Q: The target is D-glycero-alpha-D-manno-heptose-1,7-bisphosphate 7-phosphatase from Microbacteriaceae.

Target sequence: MTCSEGPQVPWCLFLDRDGVINRRIVGDYVRSWEDFEFVEGAVEAIAKLSVIAPKIVVITNQQGVGKELMTAEDLDIIHGLMTSAIAEAGGRVDAILSCTHLAASKCDCRKPSPGLAIQWLSQNLEVDPSMSVMAGDSDSDIVMARNLASAVGGCEAVAIGKDIGVDADFSYDSLEMMASDLAWASGRV

Starting minibinder: SEEEIKKLLEERDAFFAFLFEQLKKAVEEAGGDIEKIKKAIKKYLNTKKFFSNLFQRMYKRLSQ

Backbone model:
């Protein structure tokens, strides 16, 4: 029996968390699971994208930890519950990469630096680093994609939503819309 | 290697043939509705471009 699969190329989908998977809280951080609310359609979207993308890796800036507004353990609990809910719907998140530093620290991991992606790609050579895709809802996500492209030879920038003021390679109103468009790749039987 | 490139091009061709079949199905399901047809074509072109970019990068890597 042959299952539906996406193309036989070893690409990686990097996803922003806040504003893409879960709703942003204006002026604040998601500090606990009670604050975490999935964007409408996001869980189903990740399930669809899981059929198409060989790897789905969340990259997220979580300055709330650096500001001591929440602990690293609090963040781990949120991410565990998030991935469990996605798994119950048939989806998959292969890794979650978080920068917990203050923006002022000028670390090598906070987006738009591509440092978390570079490190993960160097440890996961079953995917081709130059076939990266980064989808996010803010300018820092698009700039991160450009920085990653310079470092590894390629990265498509995907804008999610309406609040991005820089050029991206592709744009969708939501992760659900991106997944719906790309789902045609999953029907090969 | 030349063998790897040949396999990649065969996979690319098969994938885009499959994607075109999805377009044909969507057009048939539209039943002449022009707005549905335009939406299907746009989805096809965007999806084709997305994966064409991925195949092109793989091709460049294997050609080095």
């Amino acid at each position: 029996m042959t299952c539906s699969e996406g193309p036989q190329v070893p690409w990686c989908l990097f996803l922003d968390r806040d504003g893409v998977i879960n709703r942003r809280i204006v002026g604040d951080y998601v500090r606990s699971w009670e604050d975490f609310e999935f964007v409408e359609g996001a869980v189903e979207a990740i399930a669809k994208l899981s059929v198409i993308a060989p790897k789905i890796v969340v990259i997220t800036n979580q300055q709330g930890v650096g500001k001591e507004l929440m602990t690293a353990e609090d963040l781990d609990i949120i991410h565990g519950l998030m991935t469990s809910a996605i798994a119950e719907a048939g989806g998959r998140v292969d890794a979650i990469l978080s920068c917990t530093h203050l923006a002022a620290s000028k670390c090598d991991c906070r987006k738009p630096s591509p440092g978390l992606a570079i490190q993960w790609l160097s440890q996961n050579l079953e995917v081709d680093p130059s076939m990266s895709v980064m989808a996010g809802d803010s300018d820092s996500d698009i700039v991160m994609a450009r920085n990653l492209a310079s470092a590894v030879g390629g990265c498509e920038a995907v804008a999610i939503g309406k609040d991005i003021g820089v050029d991206a390679d592709f744009s969708y109103d939501s992760l659900e819309m991106m997944a719906s468009d790309l789902a045609w790749a999953s029907g090969r039987v | 290697s030349e063998e790897e490139i040949k396999k990649l091009l065969e996979e690319r061709d098969a994938f885009f043939a499959f994607l075109f079949e999805q377009l044909k199905k969507a057009v048939e399901e539209a039943g002449g509705d022009i707005e549905k047809i335009k939406k299907a074509i746009k989805k096809y072109l965007n999806t084709k471009k997305f994966f064409s970019n991925l195949f092109q990068r793989m091709y460049k890597r294997l050609s080095q």

A: All structures and outcomes here are computed, not measured.

Q: The first candidate changes the binder's alanine 14 to serine. Ala14, in helix 1, only grazes the target's Arg188. What happens?

A: The edit is predicted to be harmless, with no real gain. Ser14 hydrogen-bonds to Arg188, but that bond apparently adds little. The starting design remains the reference.

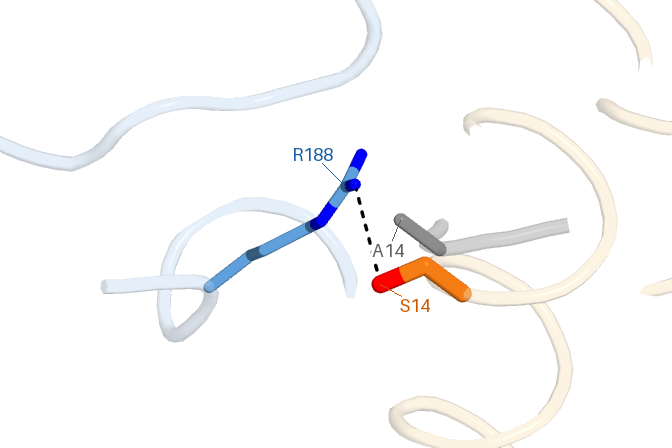
Alanine 14 to serine beside the target's Arg188, with the old side chain gray, the new one orange and target residues blue. In every panel, a dashed line is a polar contact in that particular model; the text goes by what most predictions agree on, which may be fewer bonds.

Q: What about lysine 43 to glutamate with arginine 61 to lysine, both in helix 2? Lys43 hydrogen-bonds to the target's Ser180 backbone and touches Asp181 and Trp184, while Arg61 forms a salt bridge with Asp128.

A: The pair is predicted to be harmful and is dropped. The binder has no reliable placement. Glutamate might be repelled by Asp181, but the two edits cannot be judged separately.

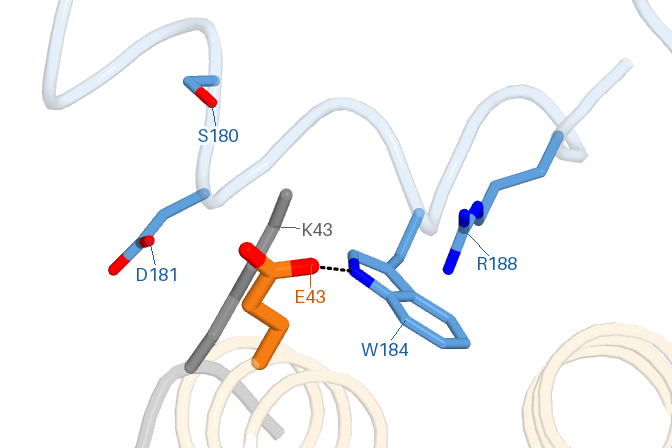
Lysine 43 to glutamate, with the target's Ser180, Asp181, Trp184 and Arg188.

Q: And phenylalanine 55 to asparagine? This helix 2 ring rests against Pro7 and Val9 in a target loop.

A: That is predicted to be harmful, leaving the binding mode uncertain. A small polar amide probably covers those nonpolar residues poorly. Phe55 stays.

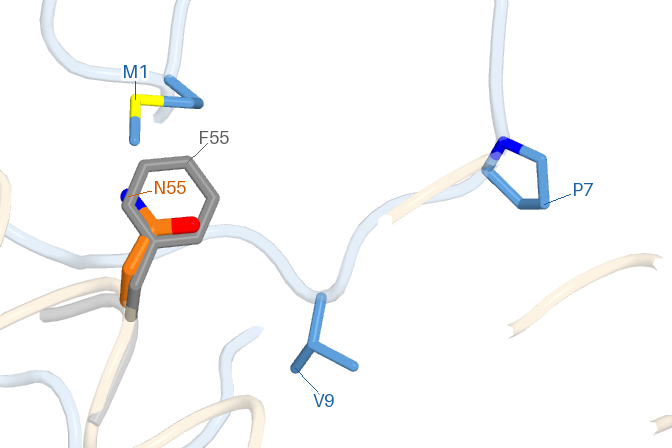
Phenylalanine 55 to asparagine, with the target's Met1, Pro7 and Val9.

Q: Suppose lysine 43 goes to arginine, at its site beside the target's Ser180, Asp181 and Trp184?

A: This is predicted to be helpful and becomes the reference. Arg43 keeps those contacts, adding another hydrogen bond to Ser180 and a salt bridge with Asp181. Its broad, positive guanidinium group likely serves both partners better than lysine's amine. Nearby, the binder's Gln22 gains a hydrogen bond to the Trp184 backbone, while its Thr47 loses one to the Asp181 backbone.

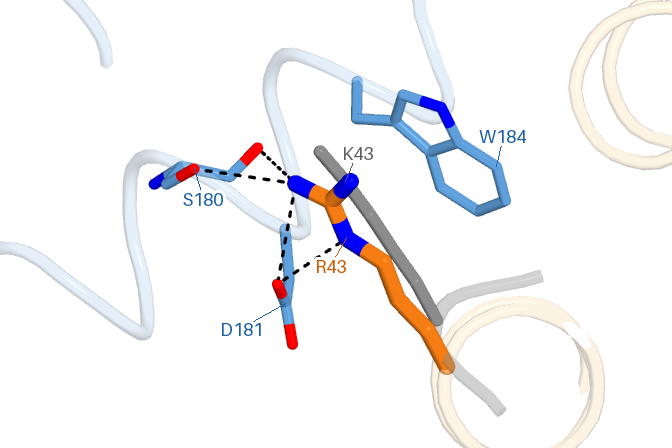
Lysine 43 to arginine, with the target's Ser180, Asp181 and Trp184.

Q: How does glutamine 22 to glutamate fare? Besides making that backbone bond, Gln22 in helix 1 lies against the target's Trp184.

A: It is predicted to be harmful, so the reference stands. Glu22 hardly reaches Trp184 and loses the hydrogen bond. A negative charge is probably a poor neighbor for that largely nonpolar ring.

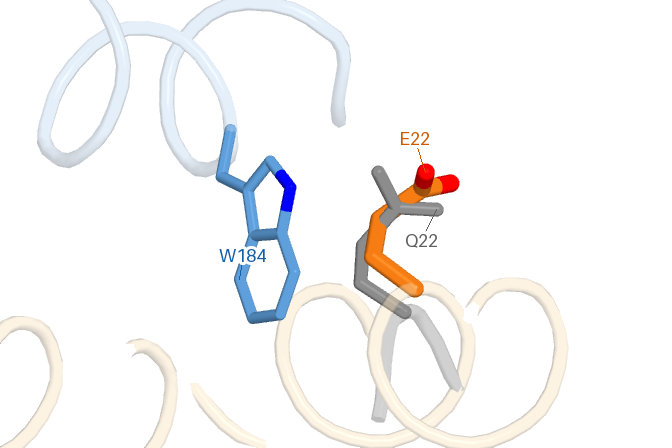
Glutamine 22 to glutamate, with the target's Trp184.

Q: Another candidate combines lysine 49 to leucine and leucine 54 to alanine in helix 2. Lys49 touches the target's Phe170, and Leu54 sits against Trp11 and Met131.

A: Together they are predicted to be very harmful, and neither is kept. No dependable complex emerges. Alanine could leave a gap beside Trp11, though the edit at 49 may also contribute.

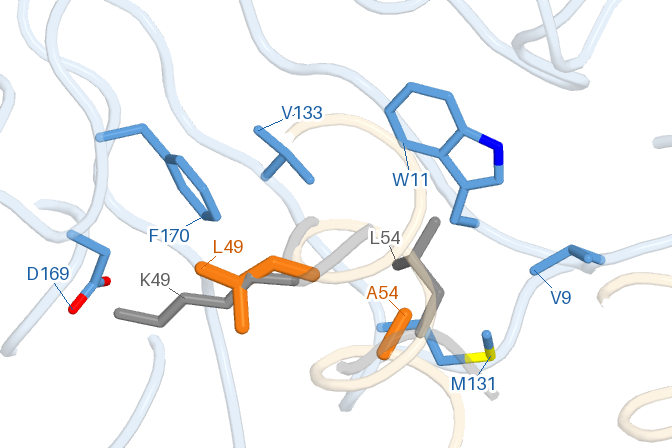
Leucine 54 to alanine and lysine 49 to leucine, with target residues including Trp11, Met131 and Phe170.

Q: What about leucine 54 to isoleucine alone, against the same Trp11 and Met131?

A: Even this is predicted to be very harmful, with the binder's position left unresolved. Isoleucine matches leucine in size but branches nearer the backbone, which suggests that shape matters here. It also favors helices less. Leu54 stays.

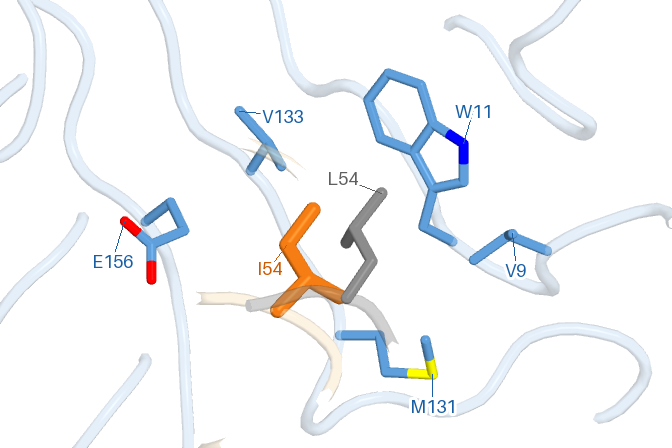
Leucine 54 to isoleucine, with target residues including Trp11, Met131 and Val133.

Q: And phenylalanine 51 to isoleucine? In the reference, this helix 2 residue contacts the target's Pro7, Ile52, Leu182 and Ala185.

A: The candidate is set aside, as the edit is predicted to be very harmful. It has no trustworthy pose. A shorter, branched side chain probably cannot span this nonpolar pocket.

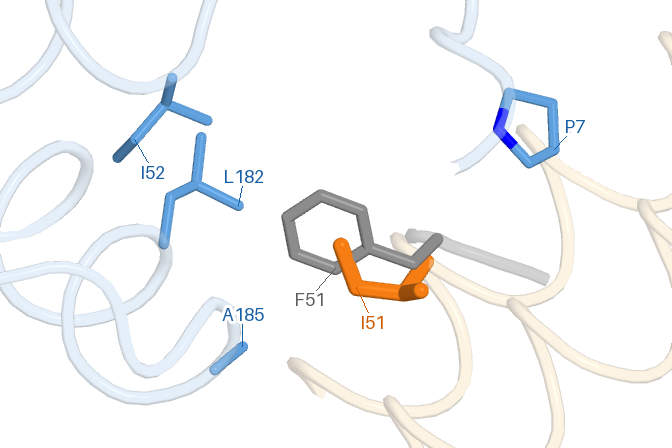
Phenylalanine 51 to isoleucine, with the target's Pro7, Ile52, Leu182 and Ala185.

Q: Then phenylalanine 51 to methionine, among those same target residues?

A: This too is predicted to be very harmful, again without a clear binding mode. Methionine is long and hydrophobic, so the two results suggest that the pocket needs the bulk and flatness of a ring. Phe51 is retained.

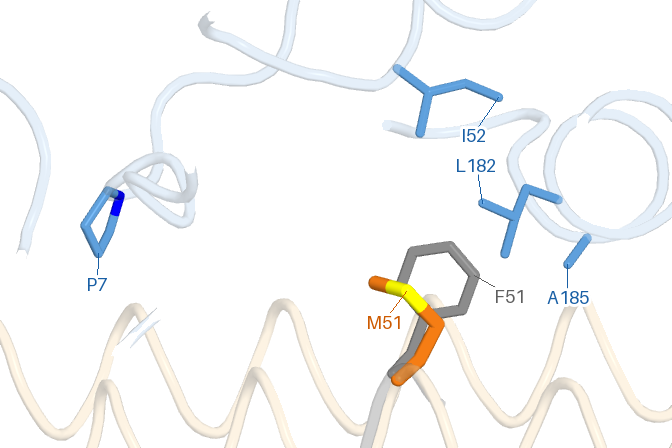
Phenylalanine 51 to methionine, with the target's Pro7, Ile52, Leu182 and Ala185.

Q: What if alanine 14 to serine accompanies methionine 58 to arginine? Ala14 now has no lasting target contact, and Met58 in helix 2 touches the target's Val9, Pro10 and Met131.

A: The combination is predicted to be helpful, and both edits enter the reference. Arg58 gives up Val9, keeps Pro10 and Met131, and forms a salt bridge with Asp128. Ser14 makes no consistent contact and was neutral earlier. That points toward arginine, whose stem can cover nonpolar surface while its tip meets the acid, but it is never tested alone.

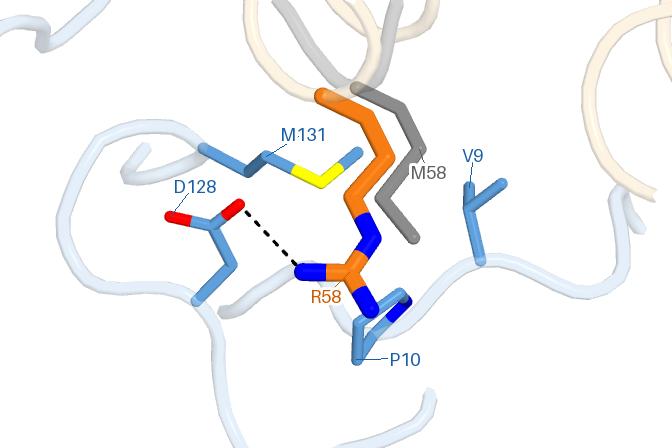
Methionine 58 to arginine, with the target's Val9, Pro10, Asp128 and Met131.

Q: How about phenylalanine 50 to aspartate? This helix 2 ring nestles among the target's Trp11, Val133, Phe170, Met178 and Leu182.

A: Aspartate is predicted to be very harmful, and the binder cannot be placed with confidence. The edit would remove a large ring and bury a charge in a hydrophobic pocket, both probably costly. Phe50 stays.

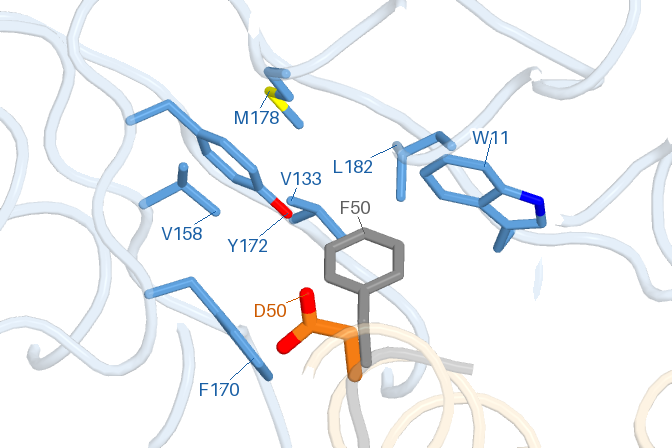
Phenylalanine 50 to aspartate, laid onto the reference pose, with target residues including Trp11, Val133, Phe170 and Leu182.

Q: And leucine 54 to phenylalanine, where leucine meets the target's Trp11 and Met131?

A: It is predicted to be very harmful and is discarded. The complex is again uncertain. The ring may crowd the site, and with the isoleucine result, this suggests a close fit to leucine's shape.

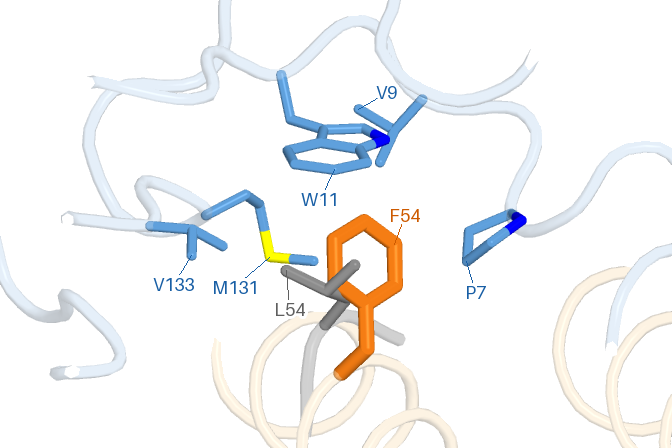
Leucine 54 to phenylalanine, with target residues including Val9, Trp11 and Met131.

Q: What does glutamine 22 to leucine do? Gln22 still touches the target's Trp184 and hydrogen-bonds to its backbone.

A: Leucine is predicted to be helpful, giving a new reference. It stays against Trp184 but cannot make the hydrogen bond. Given the glutamate result, nonpolar contact with the tryptophan seems to count for more than that bond. Elsewhere, the binder's Phe51 gains Trp11 and loses Ala185, and its Phe50 loses Met178.

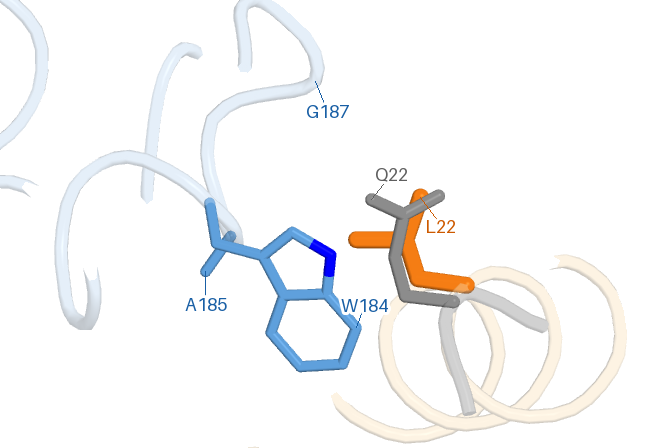
Glutamine 22 to leucine, with the target's Trp184, Ala185 and Gly187.

Q: And threonine 47 to valine? Thr47, in helix 2, only brushes the target's Asp181, Trp184 and Ala185.

A: This edit is predicted to be helpful and joins the reference. Val47 settles against Asp181, and the binder's Asn46 gains a hydrogen bond to that aspartate. Replacing a seemingly idle hydroxyl with a methyl group may let the helices sit together more snugly.

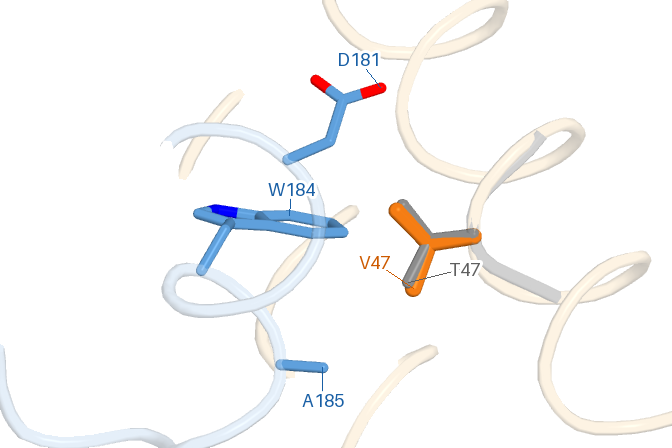
Threonine 47 to valine, with the target's Asp181, Trp184 and Ala185.

Q: What about arginine 43 to asparagine? Arg43 hydrogen-bonds to the target's Ser180, pairs with Asp181 and touches Trp184.

A: Asparagine is predicted to be harmful, so Arg43 stays. Asn43 keeps only the Trp184 contact, probably because it is too short and lacks the charge for the other two. The binder's Phe51 also loses touch with Ile52 and Leu182.

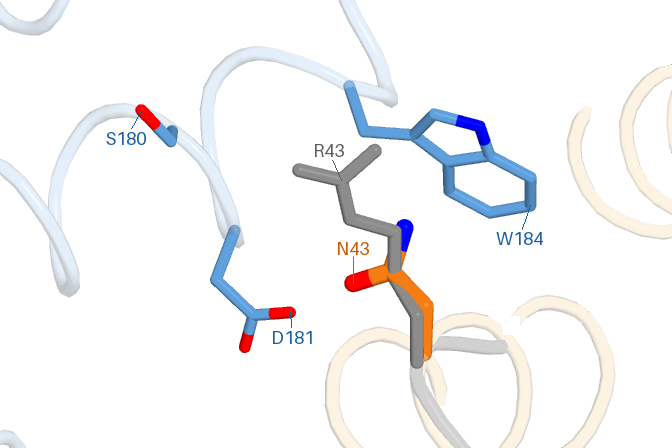
Arginine 43 to asparagine, with the target's Ser180, Asp181 and Trp184.

Q: Which design comes out best overall?

A: The reference carrying Ser14, Leu22, Arg43, Val47 and Arg58. It is predicted to be far better than the start, with a confidently modelled interface.

Final sequence: SEEEIKKLLEERDSFFAFLFELLKKAVEEAGGDIEKIKKAIKRYLNVKKFFSNLFQRRYKRLSQ

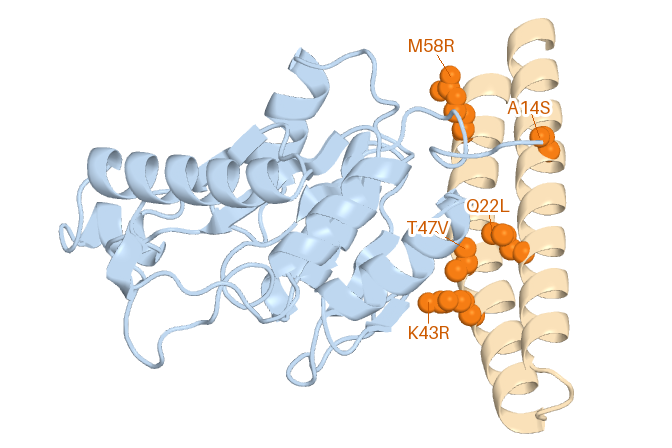
The final complex, with the target pale blue, the binder pale orange and side chains that differ from the start as orange spheres.

Q: What does this target want from a binder?

A: The predictions favor a closely fitted hydrophobic core on helix 2: Phe50 against the target's Trp11, Val133, Phe170 and Leu182; Phe51 against Pro7, Trp11, Ile52 and Leu182; Leu54 against Trp11 and Met131; and Phe55 against Pro7 and Val9. They also favor nonpolar side chains at binder positions 22, beside Trp184, and 47, beside Asp181.

Around that core, they favor long, positive side chains facing the target's acids, most clearly Arg43 at Asp181 and probably Arg58 at Asp128. The binder's Arg57 and Arg61 also form modelled salt bridges, with Glu156 and Asp128, though neither is tested alone. Position 14 seems to matter little.

They argue against polar or charged replacements in the core, glutamate at 22 and a short neutral residue at 43. At 51 and 54, even the hydrophobic substitutes tried fare much worse, so shape appears to matter as well as hydrophobicity.